Interviewer: The target is the DUF2442 domain-containing protein from Coriobacteriia, and the binder is an 84-residue minibinder.
Target sequence: MEFEYVPAVVQAVAGPNKTVFAYFSDGKITQIDIKPKISRGGVFAALEDDSFFANALTVLNGTVAWDVSGHFDPSNCIDVDPYVVYEAPIAADPLVDAAA
Starting binder sequence, the first incumbent: GSLLDFYSEEIAKRLAIRAIYFLSSVLGVDPRSLSVEGADVEGDIVYIYVSYGDDLYVVSLERLSDDLDDPDFVFRHRPRRVRR

The predicted pose of the binder on its target:
């Protein structure tokens, strides 16, 4: 089966209210709401902790991820389907508007 | 089988992309060098077969939701190389 290439996430920034700003290699920026995934539980339940949500956030597997091991292990992380992240609402760059 | 034997075209594309990016991360290779060869489903586990040159790998994902319009899948295991 052939698939359409989805640009990779190159940067992830924690936003308010359990959202994440994702920066894609094609220049698109989206803001994905993680609350629905947290509510479904399983591996995503750990994201309810505000400290973990903000501090473990990284990019792994070409997408928004949280580093569980502290060693950026692609096989030991919480990651989000990159297609779902790419299709989230388009957002302006939060870092351009942020105070230094 | 094929991901299209089990899922809609949209969901099959999403699973293929996830398997490709995951294996790309683990192997440290360009995702465009990887190709999805097929899939099998056992209960809530999707097995996706991905080739890299002469090597074949199996990537497994667990489905967390029965909602076929908005399924969540998660990785539970490292990719395994299989013999070709």
């Amino acid at each position: 089966m052939e698939f359409e290439y989805v640009p990779a996430v190159v940067q992830a920034v924690a936003g308010p209210n359990k959202t994440v700003f994702a920066y894609f290699s094609d220049g698109k920026i989206t803001q994905i709401d993680i609350k629905p995934k947290i509510s479904r539980g399983g591996v995503f339940a750990a994201l309810e902790d505000d400290s973990f949500f903000a501090n473990a956030l990284t990019v792994l597997n070409g997408t928004v991820a949280w580093d569980v091991s502290g060693h950026f292990d692609p096989s030991n992380c919480i990651d989000v389907d990159p297609y779902v992240v790419y299709e989230a609402p388009i957002a302006a760059d939060p870092l351009v508007d942020a105070a230094a | 089988g094929s991901l299209l034997d089990f899922y809609s075209e949209e969901i099959a594309k999403r699973l293929a992309i996830r398997a490709i990016y995951f294996l790309s991360s683990v192997l440290g290779v360009d995702p465009r060098s990887l190709s999805v060869e097929g899939a099998d489903v056992e209960g809530d586990i999707v097995y996706i077969y991905v080739s890299y040159g002469d090597d074949l790998y199996v990537v497994s994902l667990e489905r967390l939701s029965d909602d076929l319009d908005d399924p969540d899948f998660v990785f539970r295991h490292r990719p395994r190389r299989v013999r070709r």

Designer: The structures and outcomes we discuss are all computed; no experiment has yet checked any of them.

Interviewer: Take R14W + V26D, both on the binder's first helix. Does this variant reduce the binder's affinity for the target?

Designer: Yes, the prediction is a large reduction, so the starting design remains the incumbent. There, R14 forms a salt bridge with the target's D81 and packs against its Y83, while V26 rests on the target's P74. The model doesn't settle on a placement for the variant, so its new contacts can't be read. A likely factor is charge: tryptophan is neutral and can't replace arginine's salt bridge. V26D also puts a charge where a nonpolar side chain was, and the two effects can't be separated.

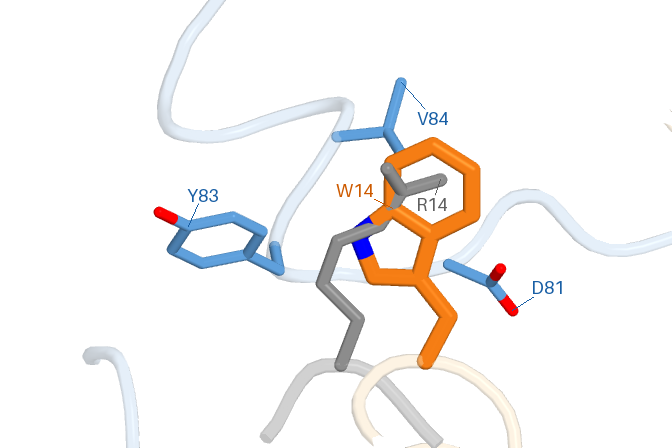
R14W beside target residues D81, Y83 and V84, with the old side chain in gray, the new one in orange and the target in blue. Only one of the repeated predictions is pictured each time, with dashes for its possible hydrogen bonds; the description keeps to bonds found in a majority of the models.

Interviewer: Next, F22W + V36I. F22 is on the first helix and V36 on the first strand. Briefly: this variant and binding?

Designer: Impairs it, according to the model, and the incumbent stays. F22 packs on the target's N61, P74 and S75, whereas V36 only grazes M1. Again there is no reliable placement to inspect. Tryptophan is bulkier than phenylalanine, so crowding at position 22 is possible, but V36I came along with it and the contacts don't settle the matter.

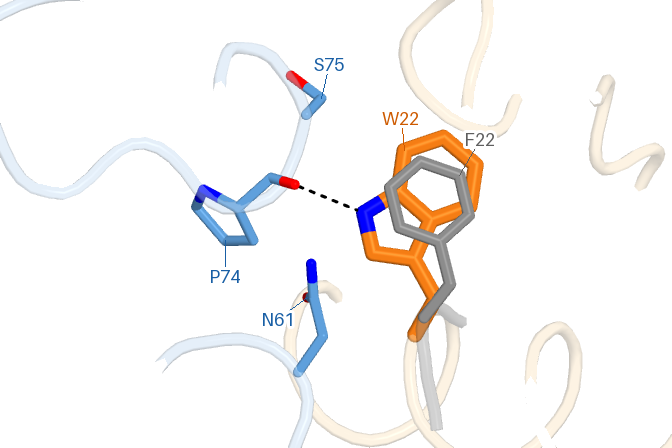
F22W beside target residues N61, P74 and S75.

Interviewer: Now A12M + F75R, one edit on the first helix and one in a loop. Can you tell me, is this variant better, worse or the same as the incumbent for binding the target?

Designer: Much worse, by prediction, so nothing is carried forward. A12 has only slight contact with the target's M1, and F75 packs on D79. Arginine's positive charge might have been expected to suit D79, so simple charge matching doesn't explain the drop. The variant's pose is too uncertain to show what goes wrong, or which edit is responsible.

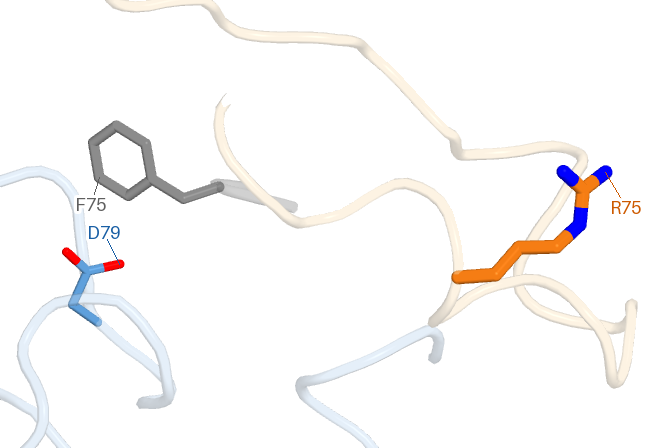
F75R beside target residue D79, with the variant laid onto the earlier design's pose.

Interviewer: Consider F22H + F75M. Does it give this binder better affinity for the target than the incumbent has?

Designer: Yes, better predicted affinity, and this variant becomes the incumbent. H22 keeps the packing on the target's N61, P74 and S75, and adds hydrogen bonds to S75 and to the backbone of P74. M75 holds N61 and D79 only loosely, where F75 had packed on D79. The gain plausibly comes from histidine being both aromatic and polar, though the pair was tried together.

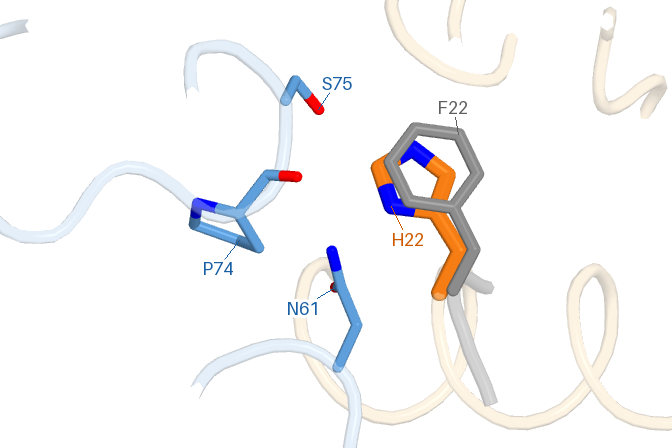
F22H beside target residues N61, P74 and S75.

Interviewer: Then R14M + I17M, two edits on the first helix. After them, does the binder bind the target more or less avidly?

Designer: Less avidly, the model suggests, and the incumbent holds. M14 still packs on the target's D81 and Y83, but the salt bridge with D81 is gone. M17 actually reaches more of the target than I17 did, touching Y5 and P82 as well as V6. The lost charge pairing probably outweighs that extra packing.

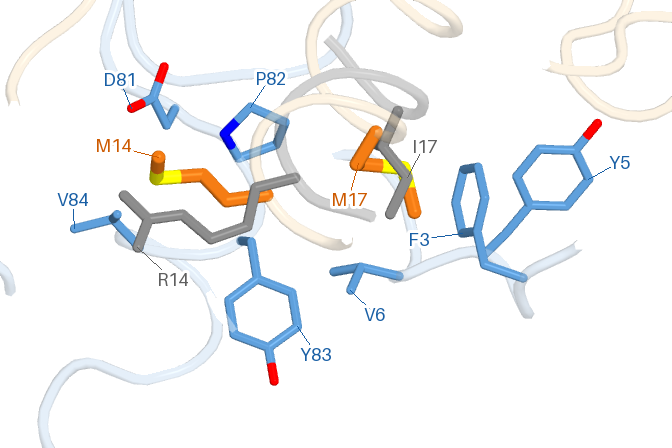
I17M and R14M beside target residues F3, Y5, V6, D81, P82, Y83 and V84.

Interviewer: What about R14K + R78K, which keeps a positive charge at both positions? Does it reduce the binder's affinity for the target?

Designer: Yes, the predicted affinity falls, and the incumbent is unchanged. K14 packs on the target's Y83 but loses both the packing and the salt bridge with D81. K78, in a loop, still packs on S75, as R78 did. Elsewhere, the binder's R32 lets go of Y5 and D72 no longer packs on R40. Lysine has the right charge at 14, so the inference is that charge alone isn't enough if the side chain doesn't engage D81.

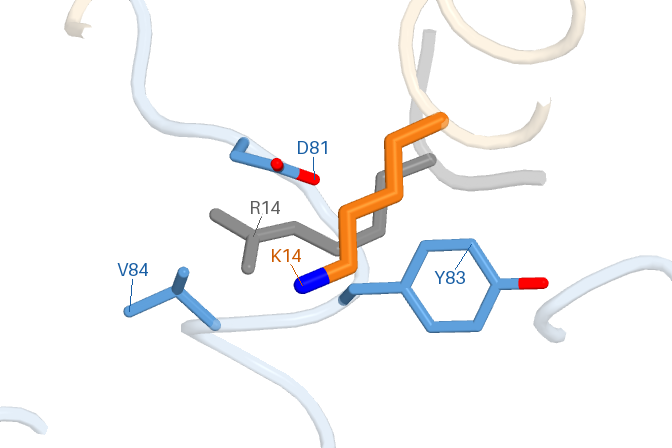
R14K beside target residues D81, Y83 and V84.

Interviewer: S25Q + L64S puts one polar side chain on the first helix and another in a loop. Briefly: this variant and binding?

Designer: No real effect is predicted, so the incumbent stays. Q25 keeps S25's packing on the target's P74 and adds a hydrogen bond to the backbone of N61. S64, however, gives up L64's packing on F44 for looser contact with G42, V43 and F44. Nearby, R18 and M75 gain contacts while D72 loses its packing on R40. Gains and losses may roughly cancel.

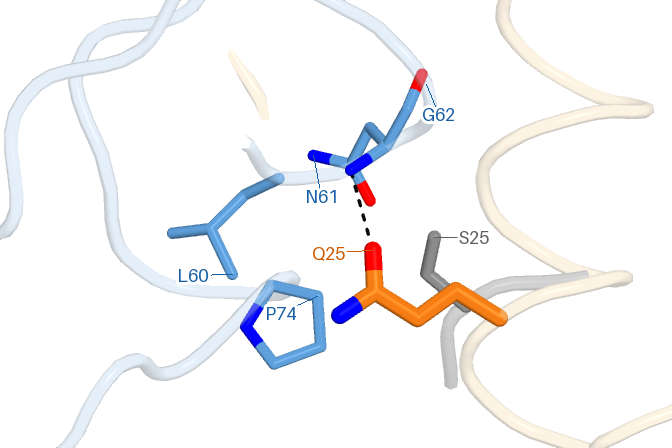
S25Q beside target residues L60, N61, G62 and P74.

Interviewer: E9K + Y21P, again on the first helix: is this variant better, worse or the same as the incumbent for binding the target?

Designer: Much worse, as modelled, and it isn't carried forward. E9 has no lasting contact with the target. Y21 hydrogen-bonds to the backbone of the target's V6 and packs on N61. Proline can't make that side-chain hydrogen bond, and it tends to break helices, which is a likely reason for the fall. The variant has no dependable pose to confirm it.

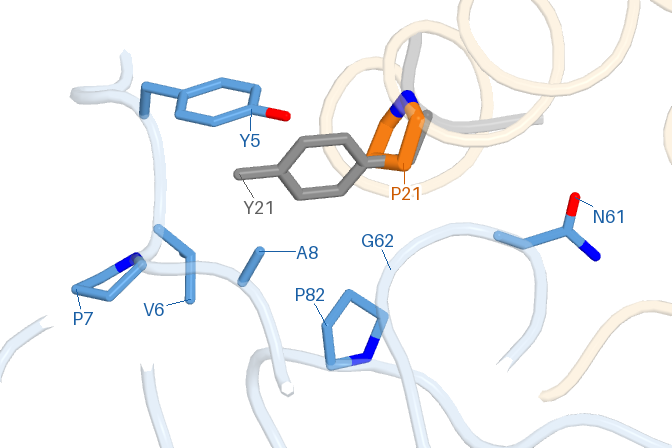
Y21P beside target residues Y5, V6, P7, A8, N61, G62 and P82.

Interviewer: R32W + D72F changes two charged loop residues to aromatic ones. Does it give better affinity for the target than the incumbent has?

Designer: No, poorer predicted affinity, and the incumbent remains. W32 packs on the target's Y5 just as R32 did. D72 had salt bridges with K37 and R40; F72 packs on R40 and F44 instead, and the binder's L64 loses its hold on F44. Losing a negative charge beside two positive residues probably costs more than the new packing returns.

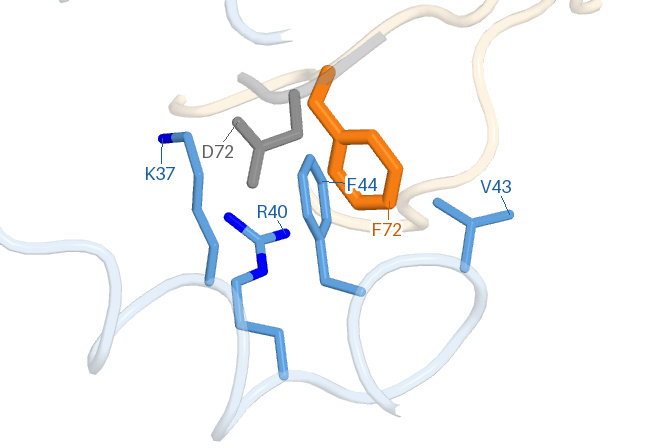
D72F beside target residues K37, R40, V43 and F44.

Interviewer: With R14L + R78D, does the binder bind the target more or less avidly?

Designer: Less avidly, by prediction, so the incumbent stays. L14 packs on the target's Y83 and V84 but can't form the salt bridge with D81. D78 hydrogen-bonds to S75, yet sits close to D73, which has the same charge. R18 picks up a salt bridge with D81 and I17 packs on P82, while L64 and D72 lose packing. The likely problem is unfavorable charge, at one position or both.

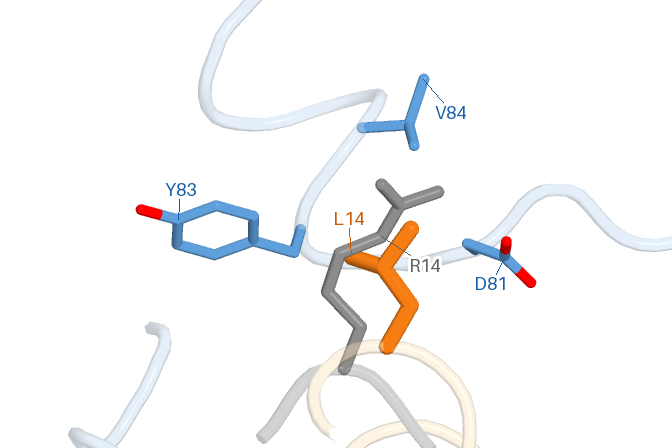
R14L beside target residues D81, Y83 and V84.

Interviewer: E10H + R18H places two histidines on the first helix. Does it reduce the binder's affinity for the target?

Designer: No, the model leaves it about where it was, and the incumbent is kept. H18 still packs on the target's D81 and P82 but loses R18's salt bridge with D79. H10 packs on Y83, which E10 had only brushed. R14, I17 and Y21 also gain packing on V84 or P82. That added packing may compensate for the missing salt bridge.

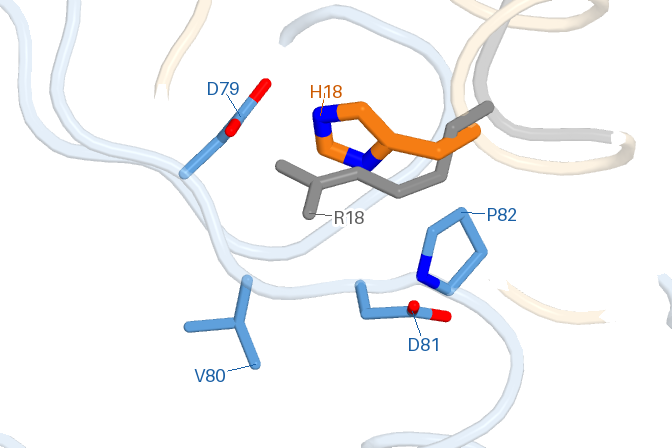
R18H beside target residues D79, V80, D81 and P82.

Interviewer: K13E + L64I, then: one edit on the first helix, one in a loop. Briefly, what happens to binding?

Designer: The model says it improves, and this variant is the new incumbent. E13 gives up K13's packing on the target's F3 and has no steady contact of its own. I64 packs on both V43 and F44, where L64 packed on F44 alone. The wider nonpolar contact at 64 is the more visible gain, but K13E can't be excluded as a contributor.

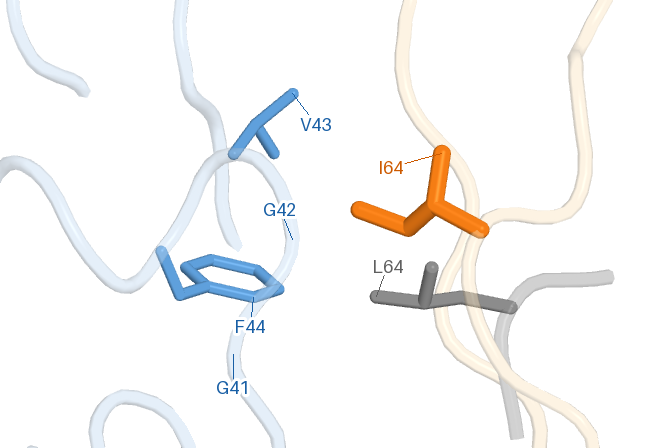
L64I beside target residues G41, G42, V43 and F44.

Interviewer: Is I20L + V26G, on the first helix, better, worse or the same as the incumbent for binding the target?

Designer: Worse, as predicted, and the incumbent stands. L20 trades I20's packing on the target's F3 for a slight touch on Y5, and G26 drops the contact with P74. H22 also loses its hydrogen bond to the P74 backbone, and D72 its packing on R40. P31's backbone gains a hydrogen bond to Y5. Glycine has no side chain to cover P74, which may be part of the cost.

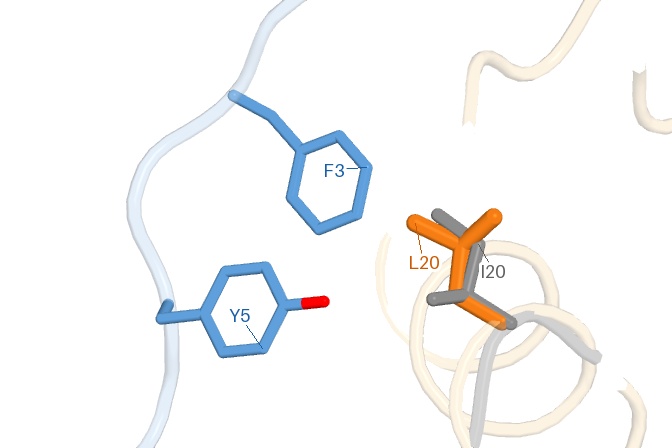
I20L beside target residues F3 and Y5.

Interviewer: P31E + D70P are both loop edits. Do they give better affinity for the target than the incumbent has?

Designer: No, much poorer affinity is predicted, and neither edit is kept. P31 had only slight contact with the target's F3, and E31 has none that lasts. D70 made a salt bridge and a backbone hydrogen bond to R40; P70 makes neither. E13 and L68 gain some packing, but D72 loses its own on R40. Replacing an acid with an uncharged residue beside R40 is the likeliest cause.

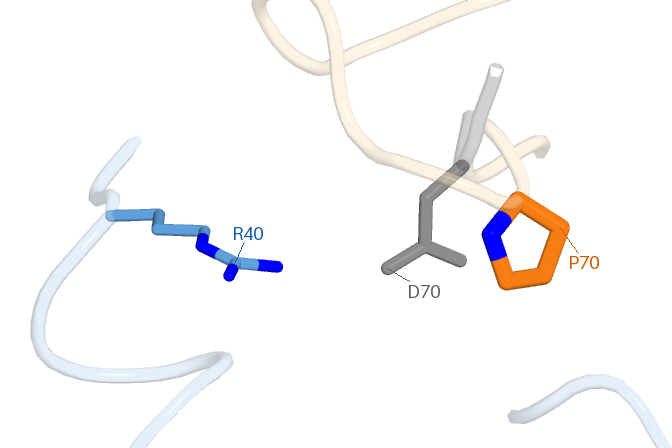
D70P beside target residue R40.

Interviewer: After I17R + H22I, does the binder bind the target more or less avidly?

Designer: Far less avidly, it seems from the model, so the incumbent stays. I17 packs on the target's V6, and H22 combines packing on N61, P74 and S75 with its hydrogen bonds. Isoleucine can't make those side-chain hydrogen bonds, and R17 puts a charge in a nonpolar spot. Either could matter, but no trustworthy pose separates them.

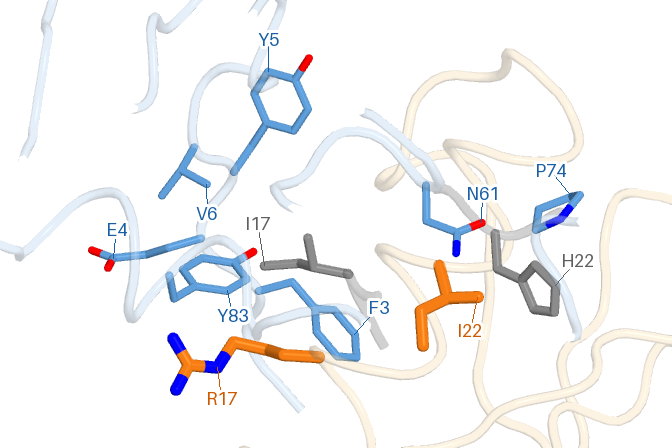
I17R and H22I beside target residues F3, E4, Y5, V6, N61, P74 and Y83.

Interviewer: S25D + M75F returns position 75 to its original phenylalanine. Does the variant reduce the binder's affinity for the target?

Designer: No, it is predicted to raise it, and this becomes the incumbent. D25 keeps the packing on the target's P74 and adds a hydrogen bond to the backbone of N61. F75 packs firmly on N61 and D79, where M75 touched several residues lightly. I17 now packs on F3, Y21 on G62, and H22 hydrogen-bonds to N61. Better anchoring around N61 is a reasonable inference, with credit shared between the edits.

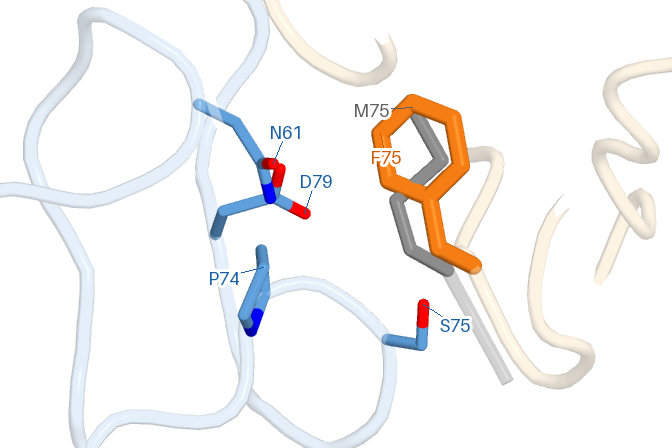
M75F beside target residues N61, P74, S75 and D79.

Interviewer: And Y21Q + P79I, on the first helix and in a loop: what does this variant do to binding?

Designer: It impairs it badly, in the model's estimate, so the incumbent is retained. Q21 keeps the hydrogen bond to the backbone of the target's V6 but loses Y21's packing on A8 and G62. I79 loses P79's slight contact with S75, and H22 drops its hydrogen bond to S75. The missing aromatic ring at 21 probably matters, since the polar contact survives.

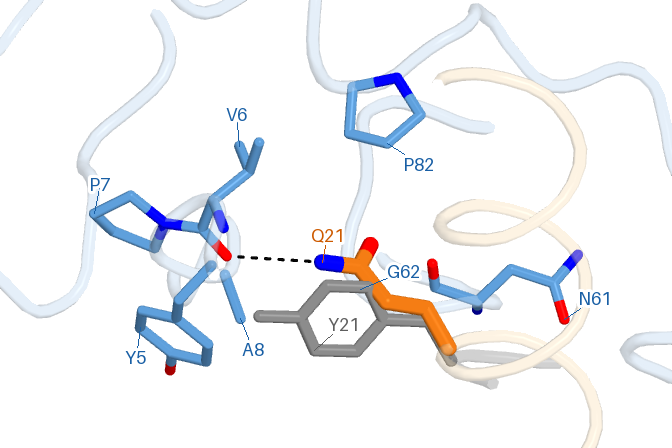
Y21Q beside target residues Y5, V6, P7, A8, N61, G62 and P82.

Interviewer: Which design is the overall best?

Designer: The S25D + M75F variant, which also carries F22H, K13E and L64I. It is predicted to bind far better than the starting design.
Final binder sequence: GSLLDFYSEEIAERLAIRAIYHLSDVLGVDPRSLSVEGADVEGDIVYIYVSYGDDLYVVSLERISDDLDDPDFVFRHRPRRVRR

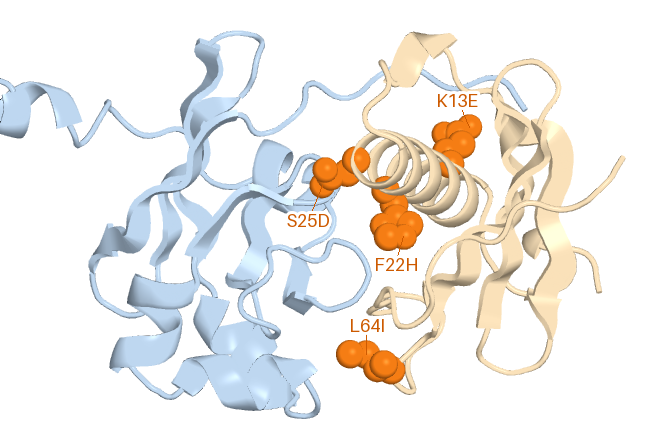
The whole final complex, with the target in pale blue, the binder in pale orange and the side chains that differ from the start as orange spheres.

Interviewer: What does this target want from a binder?

Designer: The predictions favor matched charges at both ends of the interface. Arginine suits position 14, facing the target's D81: W, M, K and L all appear in weaker variants. Acids suit 70 and 72, facing R40 and K37. R18 pairs with D79, though histidine there was tolerated alongside E10H.

Between those ends, the first helix needs side chains that fit closely. Tyrosine suits 21, combining a ring with a hydrogen bond to V6. Histidine looks best at 22, against N61, P74 and S75. Position 25 favors a polar side chain that reaches N61, with aspartate in a better variant and glutamine in a level one. Nonpolar side chains suit 17 and 26, near F3 and P74. In the loops, isoleucine at 64 covers V43 and F44, and phenylalanine at 75 packs on N61 and D79.

What to avoid is proline at 21 or 70, lost charge at 14 or 72, and probably an acid at 78, near D73. Because every variant paired two edits, these are leanings, strongest at 14, where four different replacements all point the same way.